# A helical minibinder on the strands of an S1 motif protein

One leucine stood out at this site, a hydrophobic side chain on a strand amid a lysine-rich surface. It belonged to the target, an S1 motif domain-containing protein from an unclassified Bacteroidota, and the first two helices of an 83-residue minibinder met over it. All structures and effects on binding described here came from prediction, not laboratory measurement.

Target: MEIEEGSEYFFTVEKIINLAGTEYFVLLAEFDKKYLIPSINYIEYKIKTGDKIKCKVDKINCNGKVFLEPDCPIYSVGDNDVFTLQEKEERITHKTYNECMVIKAVSNKTNRGIVLITEKLQQCLQGEKWLCEIQKIKKGEMYLKPISKV

Starting binder: GVLNADEITQLLIKAYDNGNFKMAIALLLILRVFEKMEEEEEEEEEMYTVPFVDLKGRTYRVAAPAIFKGKSEDEIYQMAKSQ

Predicted complex (target, then binder):
Amino acid sequence: MEIEEGSEYFFTVEKIINLAGTEYFVLLAEFDKKYLIPSINYIEYKIKTGDKIKCKVDKINCNGKVFLEPDCPIYSVGDNDVFTLQEKEERITHKTYNECMVIKAVSNKTNRGIVLITEKLQQCLQGEKWLCEIQKIKKGEMYLKPISKV
Amino acid sequence: GVLNADEITQLLIKAYDNGNFKMAIALLLILRVFEKMEEEEEEEEEMYTVPFVDLKGRTYRVAAPAIFKGKSEDEIYQMAKSQ
């Protein structure tokens, strides 16, 4: 069976290993291949050894590396919830090459909300409550579209 | 032949299971560099082959980015430790 980008498959969390200072889940696919994902990104998912989890294949790069995203048990894309905006954080992503300022955000379900700041949202927004839509979930982070201030 | 990143991942986990942490850590660095190249949109002109030897003496030929050209398994392990 060959794995495909965009498809979802089930994996058993075979064990947790520590390698070069980073903790990884070892995921065993039903087709008997194993994969690594950093466990720190998914603390809120409460994944334990022995769990059977569904992961999407986000990407298979030209060198054959498979990038997996575990299904989020907290939110789905398209969900709405109220988030309290937190501090700004600078991020640079190579593929989009943004000098991204992001706003961290929290809800009653997660501490891992992210709002991408456009050039027009440079003011301090910490403490504001916004109804947000989940736009995507990547590396255990909920990327948010603010809809309206609460 | 020459193992790609998916096959390197399988080899890495097998090495870890066998207690060969030096090999596992060296392979991890190779995988991290592949990931970083993808994130930085660097074009890959040429892959190089790095030999690895497991605890039973079995040899493996591993595809690796140019920064590993001419490096031994031990040298790659030392590079990984310096991070």

Residues below belong to the binder unless marked as the target's.

## The hydrophobic strands and their rim

The first variant put histidine in place of Tyr16, which packed from helix 1 against target Ile17 and Leu19. Predicted affinity was retained, and the starting design remained the running best. Histidine reached both residues, suggesting that a smaller ring sufficed, although Ala24 and Ile25 lost target Leu19.

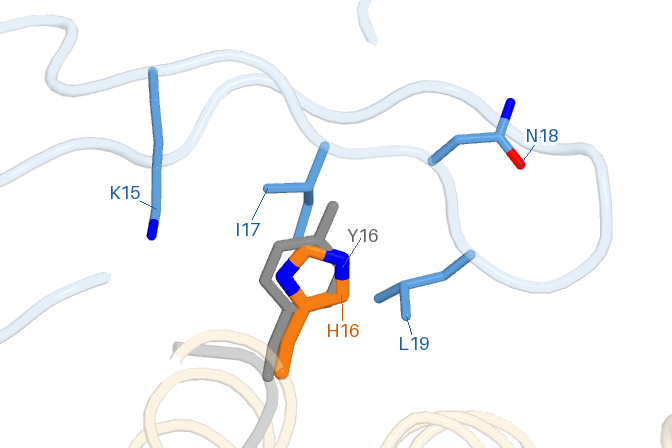
Histidine in place of Tyr16 near target Ile17 and Leu19, with old side chains gray, new ones orange and target residues blue. The close-ups each come from a single predicted structure, whose polar contacts are dashed; some don't hold up in repeat predictions, and the text doesn't count them.

Next came phenylalanine in place of Glu44, a loop residue without a steady partner. Modelled affinity held steady, and the edit was dropped. The ring found no partner either.

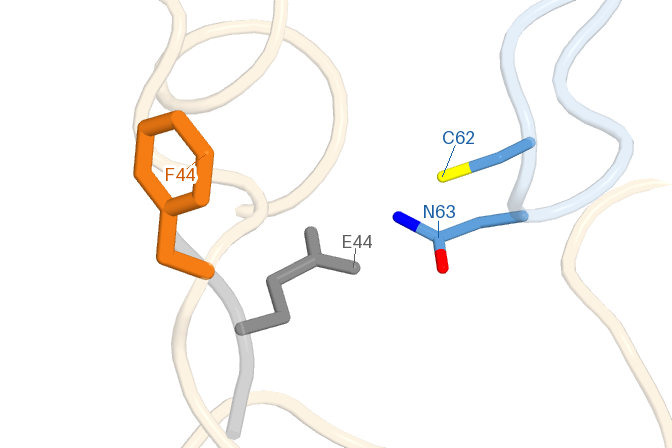
Phenylalanine in place of Glu44, near target Cys62 and Asn63.

The third variant had glycine in place of Leu28, tyrosine in place of Glu38, leucine in place of Met47 and glutamine in place of Glu73. On helix 2, Leu28 had packed against target Leu19 and Tyr24, and Glu38 had paired with target Lys59. Met47 had grazed target Asn63, while Glu73 had no steady contact. The computed effect was favorable, making this the running best. Tyr38 hydrogen-bonded to target Lys59 through backbone and lay against target Asn61 and Phe67. Gly28 gave up most of the leucine's packing, and Thr9 gained target Leu36. No single edit could be credited.

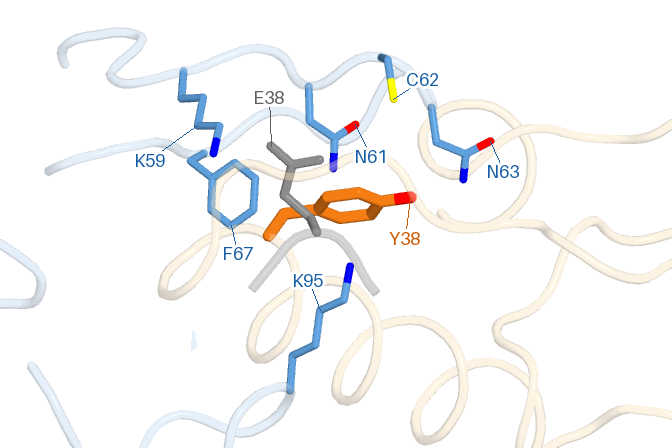
Tyrosine in place of Glu38, among target Lys59, Asn61 and Phe67.

Helix 1 then received asparagine in place of Asp6, histidine in place of Leu12 and tyrosine in place of Ile13. Asp6 had formed a salt bridge with target Lys33, Leu12 had covered target Leu19 and Leu36, and Ile13 had sat on target Val26, Lys34 and Leu36. The predicted complex was far weaker, and the variant was discarded. It could not be placed reliably on the target; perhaps polar rings fitted this hydrophobic patch poorly, or the lost charge mattered.

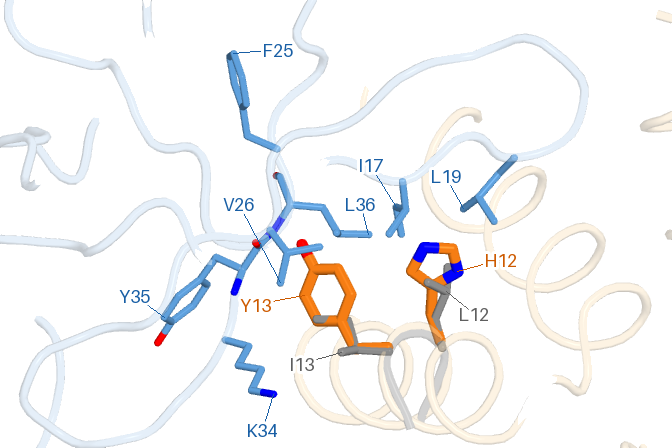
Tyrosine in place of Ile13 and histidine in place of Leu12, overlaid on the earlier pose near target Leu19, Val26 and Leu36.

Histidine in place of Tyr16, still against target Ile17 and Leu19, was tried on the new background. Expected affinity was maintained, leaving the running best unchanged. Histidine kept only target Ile17, while Glu42 picked up target Lys95.

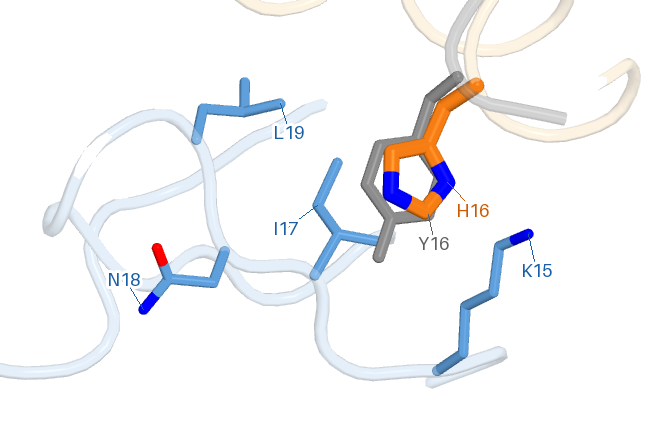
Histidine in place of Tyr16, beside target Ile17 and Leu19.

## Helix 2, its loop and the neighboring contacts

The sixth variant combined aspartate in place of Glu40, glutamine in place of Glu45 and valine in place of Leu47. Glu40 had rested on target Thr93, Glu45 had no steady partner, and Leu47 had brushed target Asn63. The prediction was a neutral change, and none was kept. Asp40 met target Lys95 instead and the other contacts were unchanged, as expected of conservative edits at the periphery.

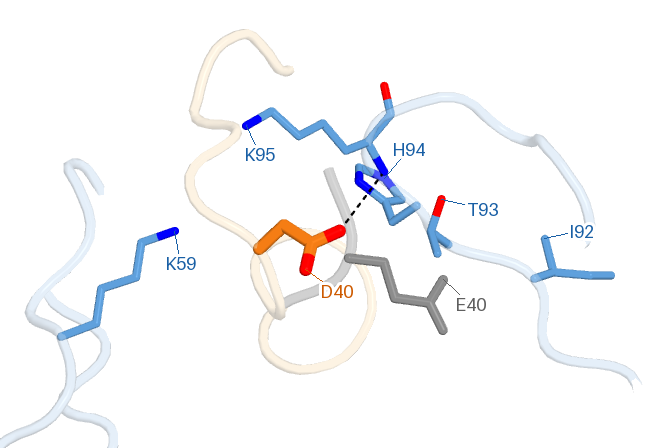
Aspartate in place of Glu40, near target Thr93 and Lys95.

Glutamate in place of Tyr38 reversed an earlier edit, removing the ring from target Asn61 and Phe67 and its hydrogen bond to target Lys59. Predicted affinity improved, and this became the running best. Glu38 regained its salt bridge with target Lys59 and also packed on target Phe67, though Glu35 lost a bridge to target Lys139. Charge pairing apparently suited this position better, so the third variant's gain probably came from its other edits.

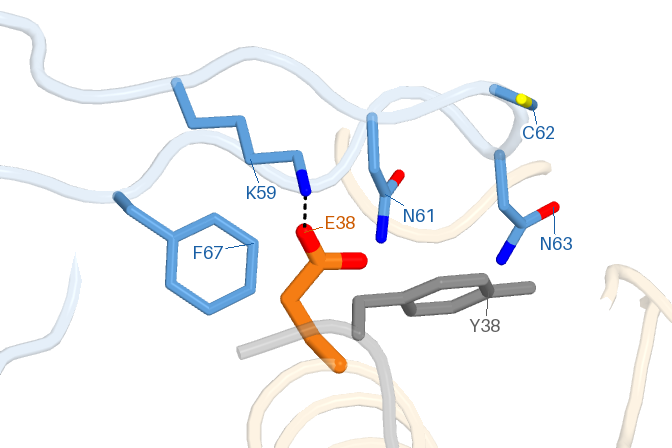
Glutamate in place of Tyr38, near target Lys59 and Phe67.

Histidine in place of Tyr16 returned, with the tyrosine again covering target Ile17 and Leu19. Modelled affinity held level, and tyrosine stayed. Histidine reached only target Ile17, suggesting that the leucine contact was dispensable here.

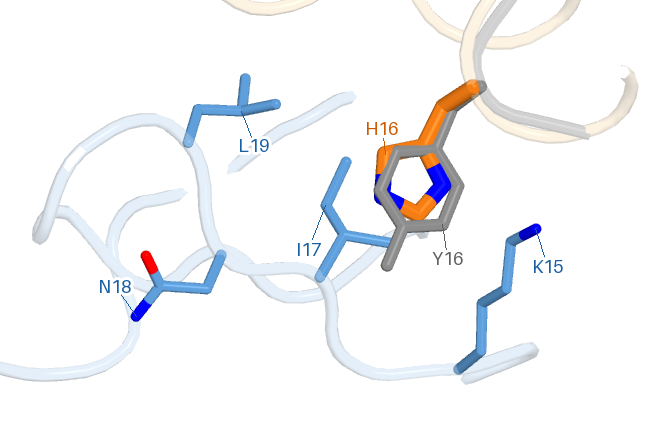
Histidine in place of Tyr16, with target Ile17 and Leu19.

The ninth variant had phenylalanine in place of Glu35, which lay against target Lys65. The computed effect was strongly unfavorable, and the edit was rejected. The ring packed on target Phe67, but Glu38 lost its salt bridge to target Lys59 and Glu44 left target Cys62. Aromatic packing seemed a poor trade for an acid among these lysines.

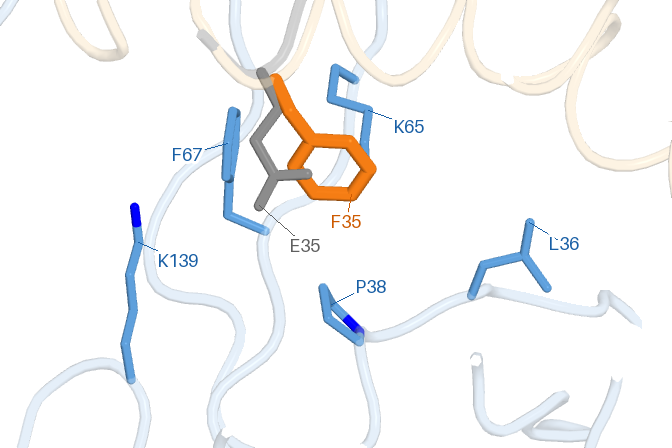
Phenylalanine in place of Glu35, near target Lys65, Phe67 and Lys139.

Then came glycine in place of Glu41, histidine in place of Glu44 and glutamate in place of Asp74. In the loop, Glu41 had skimmed target Lys95 and Glu44 had packed on target Cys62; Asp74, on helix 3, had no steady contact. The predicted complex was tighter, and this became the running best. His44 kept the cysteine contact and Glu43 joined it. Asp6 gained a backbone hydrogen bond to target Gly64, and Glu35 paired with target Lys139. Glycine may have let the loop settle, but no edit was isolated.

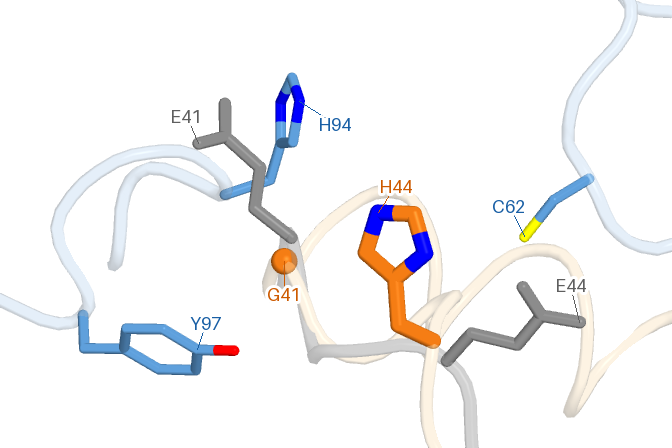
Histidine in place of Glu44 and glycine in place of Glu41, near target Cys62 and His94.

The next variant carried valine in place of Asn4, methionine in place of Phe34, glutamine in place of Glu38 and glutamine in place of Glu43. Asn4 had grazed target Asn63 and Gly64, and Phe34 had packed on that asparagine. Glu38 had bonded to target Lys59 and Asn61, and Glu43 had engaged target Cys62 and Asn63. Expected affinity decreased sharply, so the running best stood. Gln38 still packed but made neither bond, while Met34 and Gln43 scarcely reached the target. Losing the salt bridge and loosening the hold on the target's loop probably both contributed.

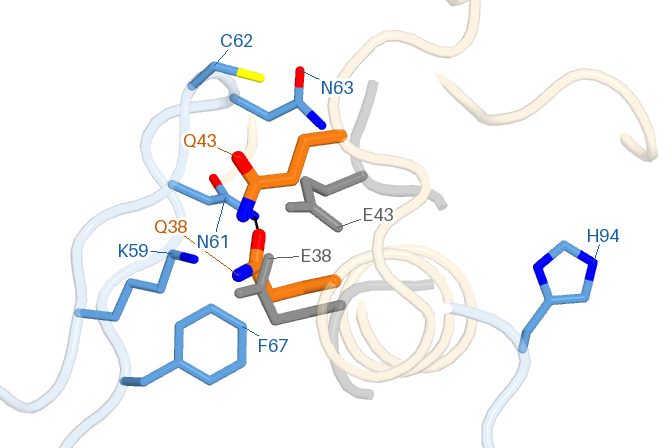
Glutamine in place of both Glu38 and Glu43, near target Lys59, Asn61, Cys62 and Asn63.

## Across both helices

The twelfth variant had glutamine in place of Tyr16, serine in place of Asp17, proline in place of Ile25 and lysine in place of Glu35. Tyr16 had covered target Ile17 and Leu19, and Ile25 target Leu19 and Ala20. Asp17 had paired with target Lys15 and Lys34, and Glu35 with target Lys139. The prediction was a major setback, and nothing was kept. No reliable binding position emerged. Lost salt bridges, charge reversal and a helix-breaking proline were all plausible causes.

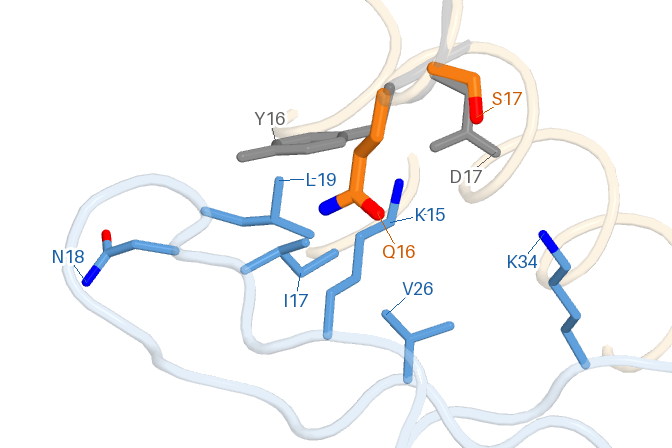
Glutamine in place of Tyr16 and serine in place of Asp17, overlaid on the earlier pose near target Lys15, Ile17 and Lys34.

Another brought isoleucine in place of Ala5, valine in place of Ile13, arginine in place of Glu39 and tyrosine in place of Glu40. Ala5 had made a backbone hydrogen bond to target Asn63, and Ile13 had covered target Val26, Lys34 and Leu36. Glu39 had paired with target Lys139, and Glu40 had brushed target His94. Predicted affinity diminished, and the running best stayed. The backbone bond disappeared, the shorter valine missed target Leu36, and Arg39 made only glancing contacts. New packing of Tyr40 on target Ile92 and Tyr97 apparently could not compensate.

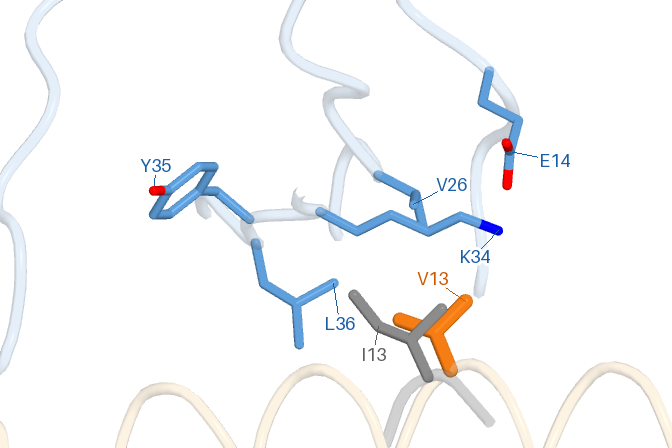
Valine in place of Ile13, near target Val26, Lys34 and Leu36.

Phenylalanine in place of Gln10 came with lysine in place of Glu43 and valine in place of Ala80. Gln10 had hydrogen-bonded to the backbone of target Lys34, Glu43 had held target Cys62 and Asn63, and Ala80 had grazed target Ala20. Modelled affinity went down steeply, and the variant was dropped. Neither Phe10 nor Lys43 kept a steady contact, and Asp17 lost its bridge to target Lys34. A phenyl ring cannot replace an amide's hydrogen bond, which may explain part of the loss.

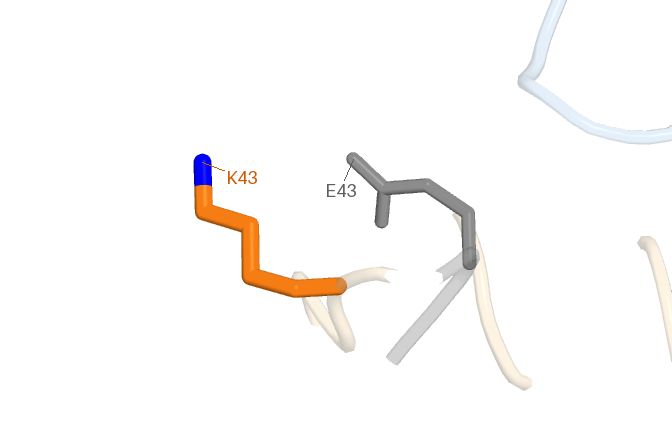
Lysine in place of Glu43, with the old binder overlaid on the new pose and no target residue close enough to draw.

Valine in place of Glu39 removed a salt bridge partner of target Lys139. The computed effect was neutral, and glutamate was retained. Valine only brushed target His94 and Lys139, so that bridge seemed to contribute little.

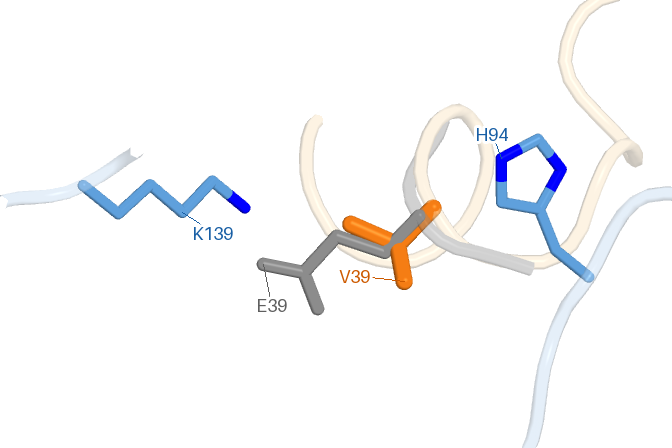
Valine in place of Glu39, near target His94 and Lys139.

Tyrosine in place of Asn4 accompanied isoleucine in place of Tyr16 and tryptophan in place of Glu42. Asn4 had skimmed target Asn63 and Gly64, Tyr16 had covered target Ile17 and Leu19, and Glu42 had no steady partner. The predicted complex was much weaker, leaving the running best in place. The new rings made only glancing contacts, Ile25 lost target Ala20, and Glu35 lost target Phe67. Ile16 kept only target Ile17, but so had histidine without penalty, so that contact change did not explain the drop.

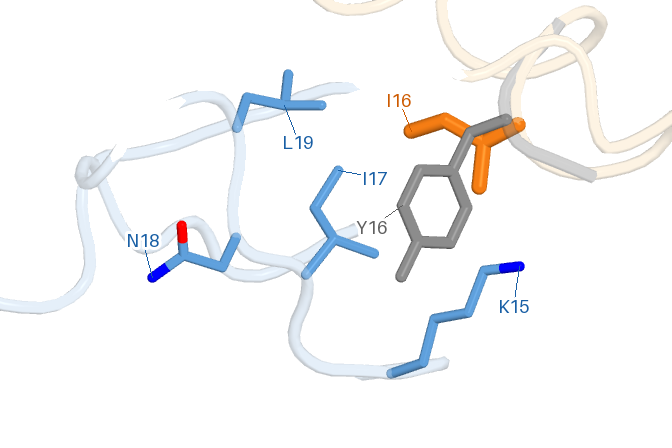
Isoleucine in place of Tyr16, beside target Ile17 and Leu19.

## The whole interface

The tenth variant was the overall best, predicted to bind far better than the start, with a confidently modelled interface. It carried Gly28, Gly41, His44, Leu47, Gln73 and Glu74.

Final binder: GVLNADEITQLLIKAYDNGNFKMAIALGLILRVFEKMEEEGEEHEELYTVPFVDLKGRTYRVAAPAIFKGKSQEEIYQMAKSQ

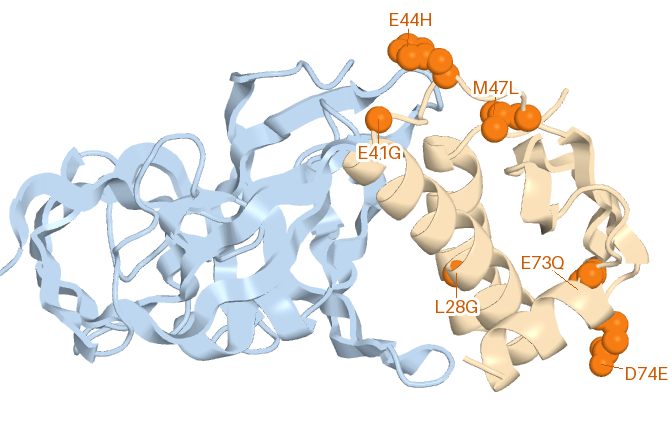
The final complex, with the target pale blue, the binder pale orange and side chains differing from the start as orange spheres.

The predictions favored aliphatic side chains at Leu12, Ile13 and Ile25 over target Leu19, Val26 and Leu36, and a tyrosine or histidine ring at position 16 against target Ile17. Around that patch they favored acids facing lysines. Single edits supported this at Glu38, opposite target Lys59, and at Glu35, near target Lys65 and Lys139; the case for Asp6 and Asp17 rested on combined edits. So did the case for keeping the hydrogen bonds of Ala5 and Gln10, and the hold of Phe34 and Glu43 on the target's Cys62–Asn63 loop.

Position 39 tolerated losing its charge. Aromatics at 35 or 38 were best avoided, and with less certainty so were polar rings at 12 and 13, proline in helix 2, and positive charges facing this lysine-rich surface.